# Substitutions in a nanobody against a Rhodobacterales lipocalin-type protein

The target is a lipocalin/cytosolic fatty-acid binding domain-containing protein from Rhodobacterales.

Target sequence: MLKRALLILPLLAACAAPPGPSLRDAAAPISSNAAFDAGRFADVWHVVATYGSEARCGPLAETWVVTGPRRYQVTGTGCGPNGARAFATEARVTGPGRIARTGLAGPEEFWVLWVDADYRIAVIGTPSGRFARVLSRSPGARGDLMQAARDVLRFNGYDPAGLIPI

Starting nanobody: QVQLQESGGGLVQAGGSLRLSCAASAALSSFSLVGWYRQAPGKERAAAAAAISDGSTLAADSVKGRFTISRDNAKNTVYLQMNSLKPEDTAVYYCAAGRPGSSPMEYWGQGTQVTVSS

Predicted complex (target, then binder):
Amino acid sequence: MLKRALLILPLLAACAAPPGPSLRDAAAPISSNAAFDAGRFADVWHVVATYGSEARCGPLAETWVVTGPRRYQVTGTGCGPNGARAFATEARVTGPGRIARTGLAGPEEFWVLWVDADYRIAVIGTPSGRFARVLSRSPGARGDLMQAARDVLRFNGYDPAGLIPI
Amino acid sequence: QVQLQESGGGLVQAGGSLRLSCAASAALSSFSLVGWYRQAPGKERAAAAAAISDGSTLAADSVKGRFTISRDNAKNTVYLQMNSLKPEDTAVYYCAAGRPGSSPMEYWGQGTQVTVSS
């Protein structure tokens, strides 16, 4: 291997996953909700808390309409580069509590980490740690449900201190 | 002030089982989450399993199907049943609890050692 190979091959071994801008500890385990019910997850969700620059967009909401087995049409307001914008996307269930969709910032592995027994509040995360959101059926959430949501986030490797109510 | 006390750790052969207990000095219903964290040698503390106040449970993928969390509200005790143990499960296991509010996990036990020999 020539000088060019020395620059590449050691770097491939030394290119062990550079830390991306992640909101979670990549070494921590993360799990989606194995008992997830796609039908019960449908209808209106408000984003009542989020991490990072997404919080700058203020209140966000989206409506999930079942369009087929393991599929939804999602419409609502998302956070784009210039602020809150209307969006629409297909969302596909790829496993228990695991949903693939395309947000305004590109593809999302939308994992439902937890949802309460009555499907009133949900915690959303992703293995890459690029985002996390707390969803509620109403524009606000009770303090006890918000604390439970923070505990779920910490369980899945997020720092709950970074969660911003909106 | 709330105290959490773990017990049930020890040495076990791979494939074996252990049951950890966590006795709380306050009612379990006062917590939004009670759970188990573990710290393997040279690793950061990581979540293993937890019980949410609404009756749901959380588990890390590495322990799903092998570890079961449960609670006995009359005894203010949370249990971790660990089955099909692997050497990779060797760690100090900590009980932790969080009350409703703005704080992260507020209360921690001293930890109990689990060692799984091959």

Nothing here was measured: the structures are models, and each effect comes from comparing how a structure prediction model rates the interfaces. Residues are numbered straight along each chain, not by an antibody scheme.

## CDR1 and CDR2: positions 33, 50 and 58

Engagement of the target by the leucine 33 to arginine variant is predicted to wane sharply, so the starting design remains the parent. Binder Leu33, in CDR1, rests against target Asp151. With arginine there, the model finds no placement it trusts, so new contacts can't be read. Opposite charges could attract here, but probably not enough to pay for swapping a compact, greasy side chain for a long, charged one.

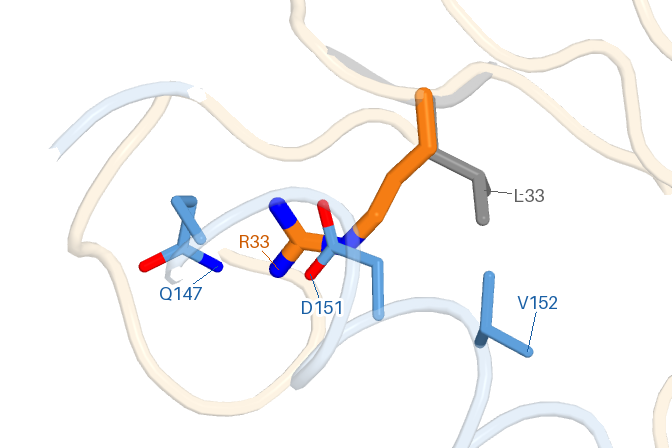
Close-up of leucine 33 to arginine, laid onto the earlier design's pose, with the old side chain gray, the new one orange and target residues Gln147, Asp151 and Val152 blue. Each close-up shows one of several predicted models, with close polar atoms joined by dashes; only those that persist from model to model count as bonds in the text.

Against the parent, the alanine 50 to phenylalanine variant is predicted to lose heavily on affinity, and it is dropped. Binder Ala50, in CDR2, sits against target Phe155. Two aromatic rings can stack well, yet the modelled complex loses its reliable pose. The likely problem is size: phenylalanine is far bulkier than alanine.

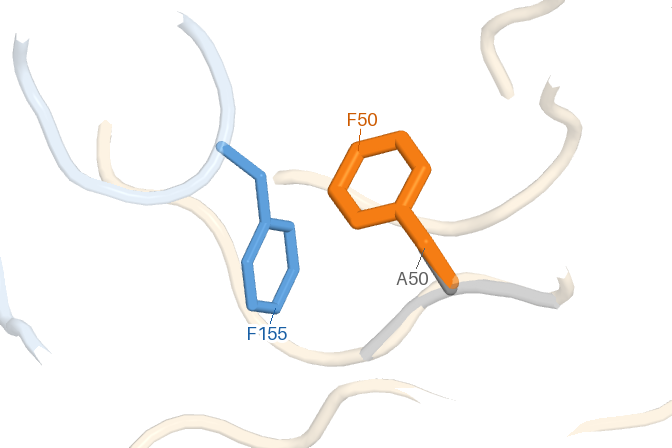
Close-up of alanine 50 to phenylalanine, laid onto the earlier design's pose, with target Phe155.

Put simply, leucine 58 to tryptophan is predicted to make this binder stick to the target much less tightly, so the parent stands. Leu58, in CDR2, touches target Trp114, Val152 and Phe155, a thoroughly hydrophobic set. Tryptophan is hydrophobic too, but no dependable pose emerges, which again suggests that bulk is the obstacle.

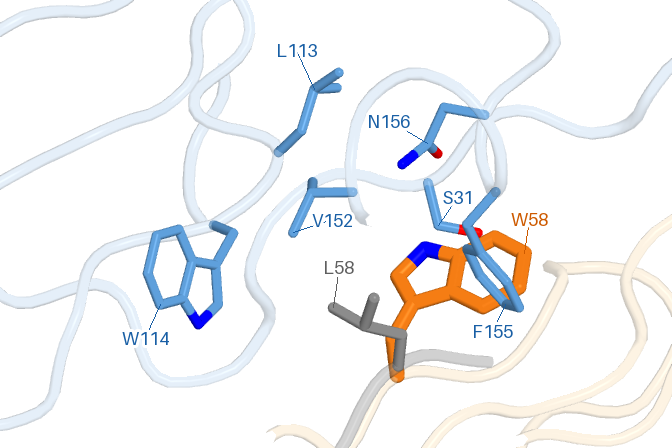
Close-up of leucine 58 to tryptophan, laid onto the earlier design's pose, with target residues including Trp114, Val152 and Phe155.

## CDR3: position 104

Engagement of the target by the proline 104 to lysine variant is predicted to intensify greatly, and this candidate becomes the new parent. The contacts don't explain why. Pro104, in CDR3, only grazes target Arg154, and Lys104 does the same. Two positive charges side by side wouldn't normally be expected to help, so the size of the gain is better noted than explained.

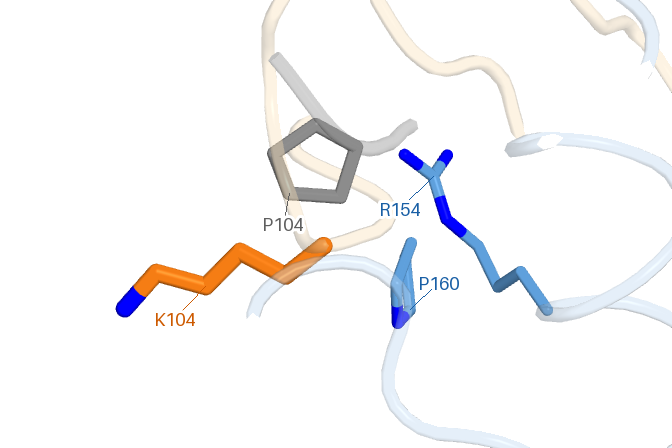
Close-up of proline 104 to lysine, with target residues Arg154 and Pro160.

## CDR2 and CDR1: positions 56, 52, 32 and 33

Against the parent, which now carries Lys104, the serine 56 to threonine variant is predicted to lose on affinity, and it isn't kept. Ser56, in CDR2, both hydrogen-bonds to target Trp114 and lies against it. Threonine keeps the contact but not the hydrogen bond, although it still has a hydroxyl. Its extra methyl group may be enough to disturb the bond.

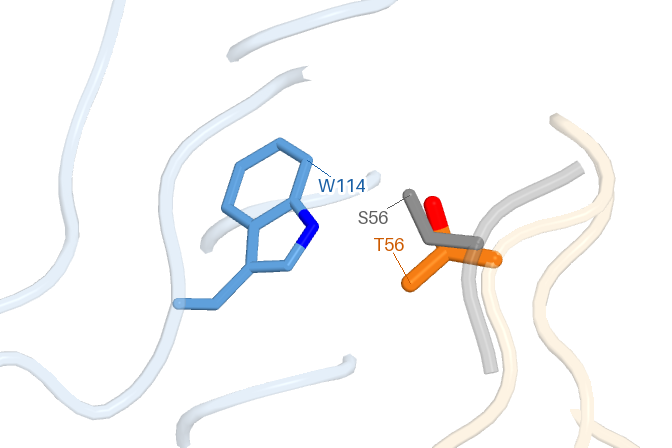
Close-up of serine 56 to threonine, with target Trp114.

Put simply, isoleucine 52 to tyrosine is predicted to make this binder stick to the target far less tightly, so the parent is unchanged. In the current parent, Ile52 of CDR2 nestles against target Trp114, Ala148 and Asp151. With tyrosine, the model can't place the complex with confidence. A larger ring with a polar hydroxyl probably suits this spot poorly.

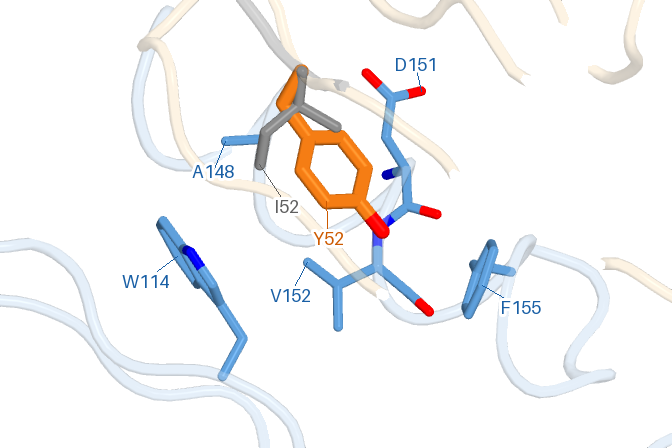
Close-up of isoleucine 52 to tyrosine, laid onto the earlier design's pose, with target residues including Trp114, Ala148 and Asp151.

Engagement of the target by the serine 32 to phenylalanine variant is predicted to wane, and the parent holds. Ser32, in CDR1, hydrogen-bonds to target Gln147 and Asp151. Phenylalanine can't replace those bonds through its side chain; it lies against Trp114, Ala148 and Asp151 instead. Binder neighbours lose contacts too: Ile52 with Ala148, Ser56 with Trp114 and Asp61 with Ser31, while Leu58 gains Trp114. The new greasy contact seemingly doesn't cover the polar losses.

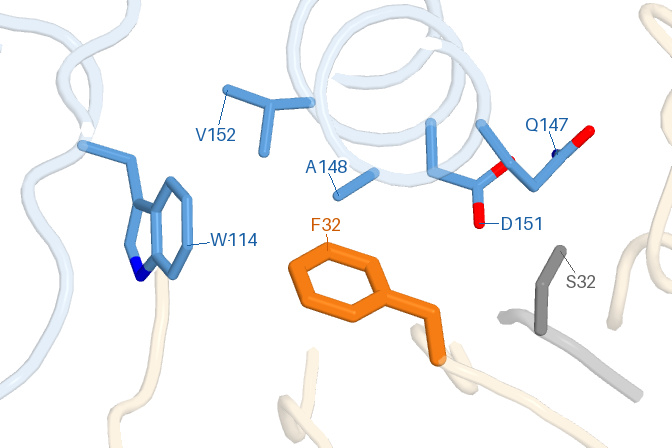
Close-up of serine 32 to phenylalanine, with target residues including Trp114, Gln147, Ala148 and Asp151.

Against the parent, the serine 56 to leucine variant is predicted to lose badly on affinity, and it is set aside. Leucine still rests on target Trp114, but it has no hydroxyl, so the hydrogen bond goes. Binder Ser32 also loses its bond to Gln147, while the backbone of Lys104 gains one to Arg154. Losing polar contacts is the plausible cost.

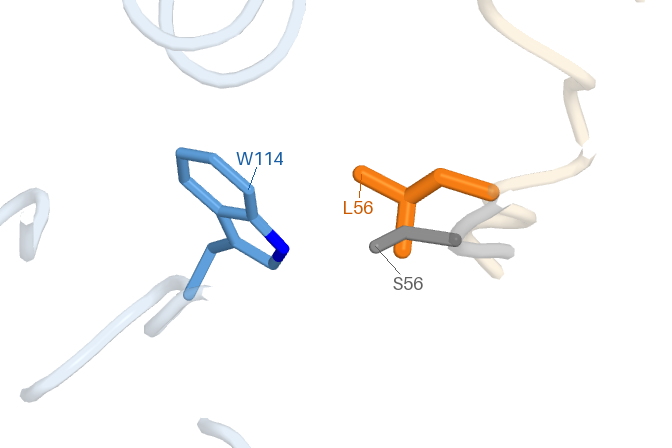
Close-up of serine 56 to leucine, with target Trp114.

Put simply, leucine 33 to arginine, now tried alongside Lys104, is predicted to make this binder stick to the target far less tightly, and the parent stays. Leu33 still lies against target Asp151 beforehand, and the arginine version still has no trustworthy pose. The changed background doesn't make this long, charged side chain any more acceptable.

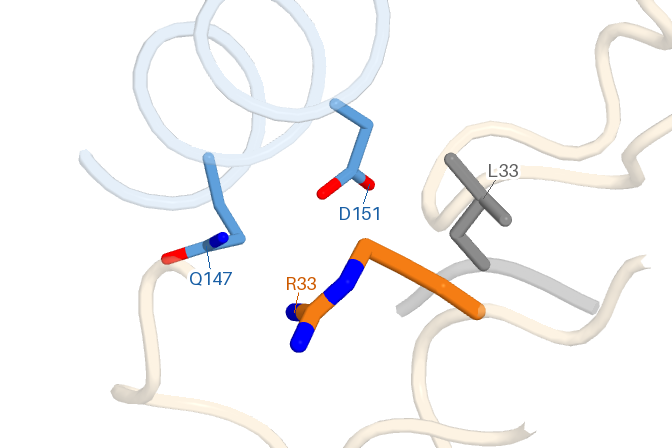
Close-up of leucine 33 to arginine in the Lys104 background, with target residues Gln147 and Asp151.

Engagement of the target by the isoleucine 52 to valine variant is predicted to wane severely, so the parent is retained. Valine is only slightly smaller, but it keeps Trp114 and loses Ala148 and Asp151. Elsewhere, Ser32 drops its bond to Gln147 and Ser56 its packing against Trp114. Leu58 gains Trp114, and binder Asp54 bonds to the backbone of target Ala117 but ends up near the like-charged Asp116. Reduced reach is a reasonable guess at the cause.

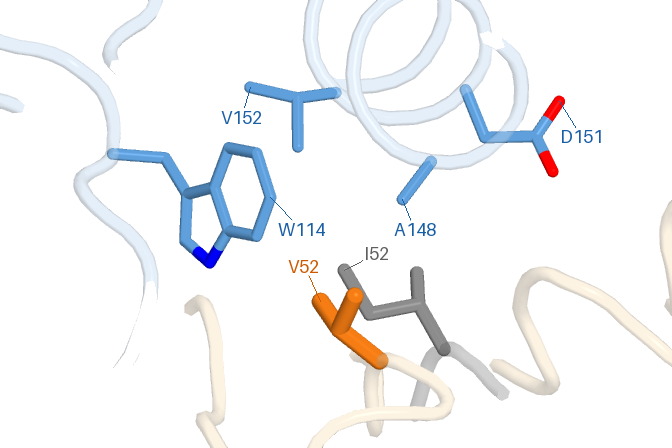
Close-up of isoleucine 52 to valine, with target residues Trp114, Ala148, Asp151 and Val152.

## CDR3 and CDR2: positions 102, 58 and 101

Against the parent, the serine 102 to glutamate variant is predicted to tie on affinity, so there is no reason to adopt it. Position 102, in CDR3, uses its backbone to hydrogen-bond to target Arg154, and that bond survives. This probably explains why the side chain matters little, even though Ser32 loses its bond to Gln147. No salt bridge between Glu102 and Arg154 appears.

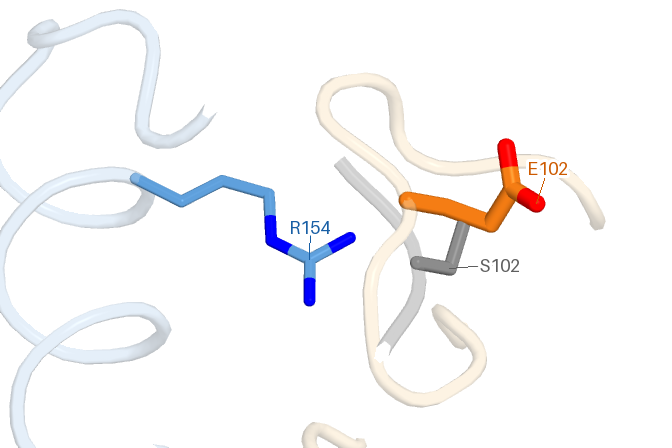
Close-up of serine 102 to glutamate, with target Arg154.

Put simply, leucine 58 to isoleucine is predicted to make this binder stick to the target much less tightly, and the parent remains. Isoleucine has the same atoms in a different branching, and it keeps the parent's contacts with Val152 and Phe155. Leu33 even gains Arg154, while Ser56 loses its packing on Trp114. Those changes look too small to account for the drop; shape may matter here.

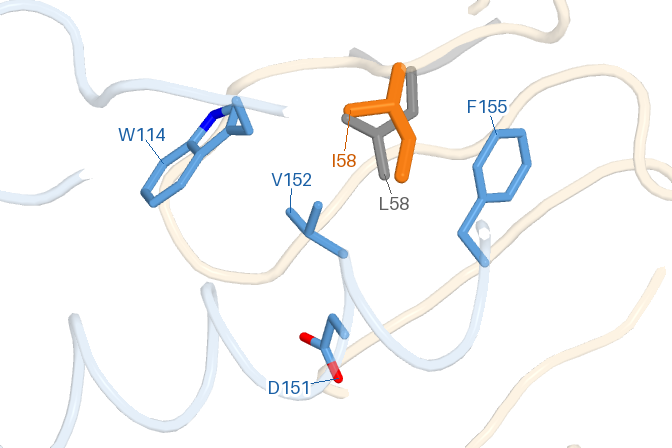
Close-up of leucine 58 to isoleucine, with target residues Trp114, Asp151, Val152 and Phe155.

Engagement of the target by the glycine 101 to arginine variant is predicted to intensify, and this candidate becomes the new parent. Position 101, in CDR3, hydrogen-bonds to target Gln147 through its backbone, before and after. The arginine side chain shows no contact of its own. The visible gains are elsewhere: Leu33 now touches Arg154, and the backbone of Lys104 bonds to Arg154. They may contribute, but how arginine brings them about isn't clear.

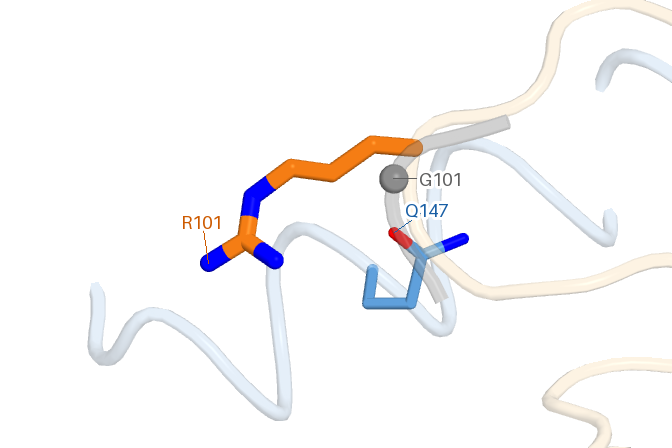
Close-up of glycine 101 to arginine, with target Gln147.

## CDR2, CDR3 and CDR1: positions 52, 104, 50 and 33

Against the parent, which now has Arg101 and Lys104, the isoleucine 52 to leucine variant is predicted to lose on affinity, and it isn't carried forward. Leucine keeps Trp114 and Asp151 but gives up Ala148, and Leu33 loses Arg154. Equal greasiness evidently isn't enough; the side chain's shape probably counts too.

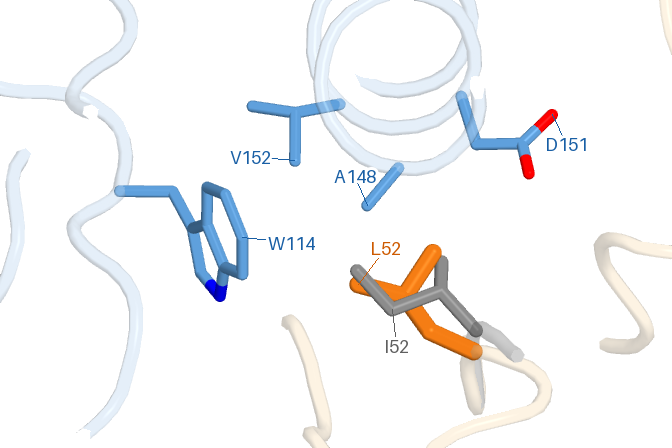
Close-up of isoleucine 52 to leucine, with target residues Trp114, Ala148, Asp151 and Val152.

Put simply, lysine 104 to tyrosine is predicted to make this binder stick to the target far less tightly, so Lys104 stays. The backbone hydrogen bond to target Arg154 is intact, so the listed contacts can't explain the loss. Something about the lysine side chain seems to matter, perhaps its charge, though its nearest listed partner is also positive.

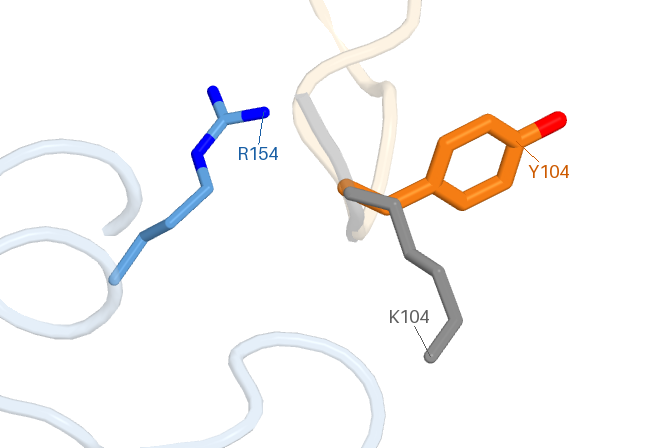
Close-up of lysine 104 to tyrosine, with target Arg154.

Engagement of the target by the alanine 50 to tryptophan variant is predicted to wane drastically, and the parent is kept. Ala50 makes a small contact with target Phe155; tryptophan leaves the model without a credible pose. As with phenylalanine, sheer size is the likely fault.

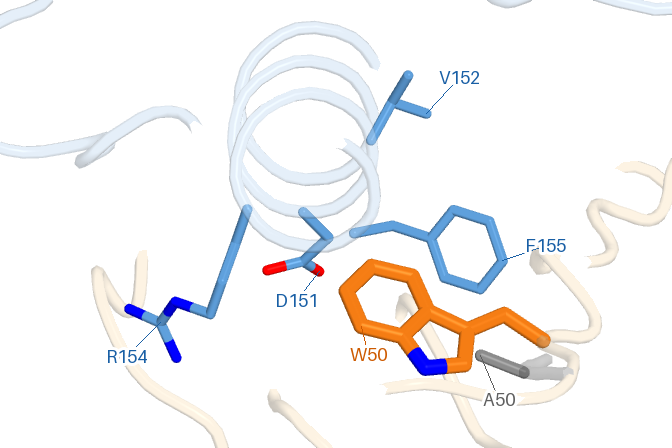
Close-up of alanine 50 to tryptophan, with target residues Asp151, Val152, Arg154 and Phe155.

Against the parent, the leucine 33 to lysine variant is predicted to lose heavily on affinity, and it is rejected. Here the pose can be read: Lys33 forms a salt bridge with target Asp151, and Ser53 adds hydrogen bonds to the same residue. But Leu33's contact with Arg154 disappears, as do Ser32's contacts with Gln147 and its bond to Asp151. The salt bridge apparently costs more than it returns.

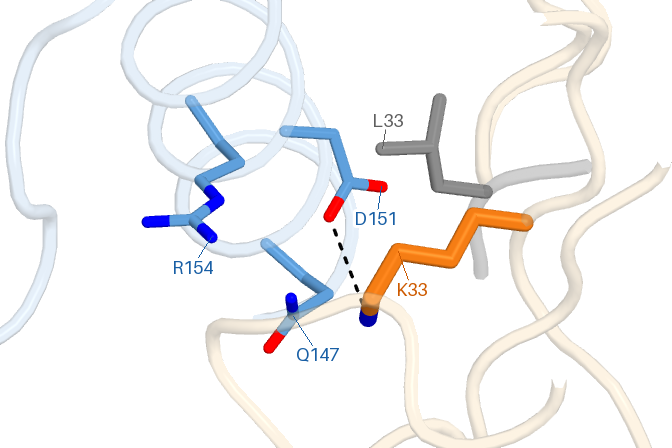
Close-up of leucine 33 to lysine, with target residues Gln147, Asp151 and Arg154.

Put simply, isoleucine 52 to asparagine is predicted to make this binder stick to the target far less tightly, leaving the parent in place. Asparagine is polar where Ile52 offers grease to Trp114 and Ala148, and the model no longer finds a convincing pose. That mismatch is the probable reason.

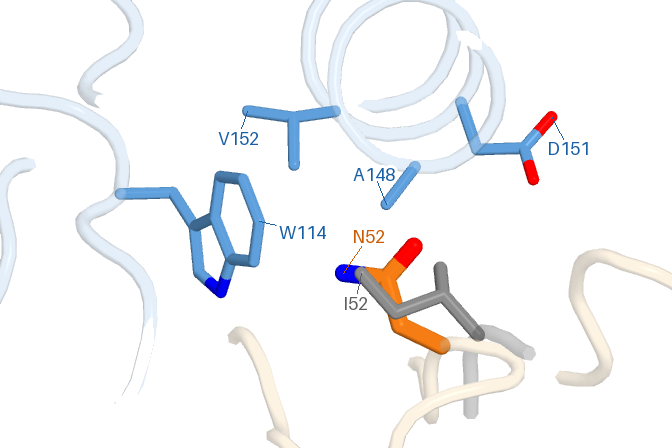
Close-up of isoleucine 52 to asparagine, with target residues Trp114, Ala148, Asp151 and Val152.

The best design overall is therefore the parent with proline 104 to lysine and glycine 101 to arginine, predicted to bind far better than the starting nanobody.

Final nanobody: QVQLQESGGGLVQAGGSLRLSCAASAALSSFSLVGWYRQAPGKERAAAAAAISDGSTLAADSVKGRFTISRDNAKNTVYLQMNSLKPEDTAVYYCAAGRPRSSKMEYWGQGTQVTVSS

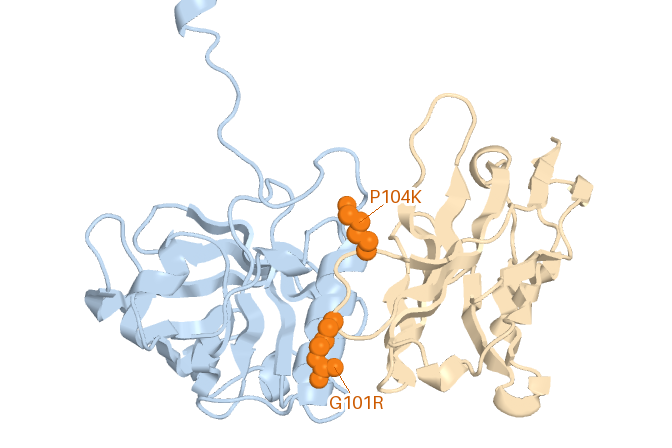
The whole final complex, with the target pale blue, the binder pale orange and the side chains that differ from the start shown as orange spheres.

## What this target wants from a binder

The predictions favor a snug hydrophobic centre in the binder. Position 52 should be isoleucine, against target Trp114, Ala148 and Asp151: valine, leucine, tyrosine and asparagine all score worse. Position 58 should be leucine, against Val152 and Phe155, and position 50 should stay as small as alanine, since both large aromatics fail there. Position 33 should stay leucine; neither arginine nor lysine profits from Asp151 nearby.

Around that centre, small polar side chains are favored. Ser32 serves Gln147 and Asp151, and Ser56 serves Trp114; the bulkier replacements tried at each are predicted to be weaker.

In CDR3, the backbone does much of the visible work, at 101 with Gln147 and at 102 and 104 with Arg154. Lysine at 104 beats both proline and tyrosine, and arginine at 101 beats glycine, though the contacts fully explain neither. Position 102 seems tolerant, on the evidence of one substitution.

The framework contributes a salt bridge from Asp61 to target Arg98 and a hydrogen bond from Lys64 to the backbone of Ser32. Neither was varied, so keeping them is simply the cautious choice. Above all, avoid adding bulk or charge to the tight centre, even where a target residue looks like an inviting partner.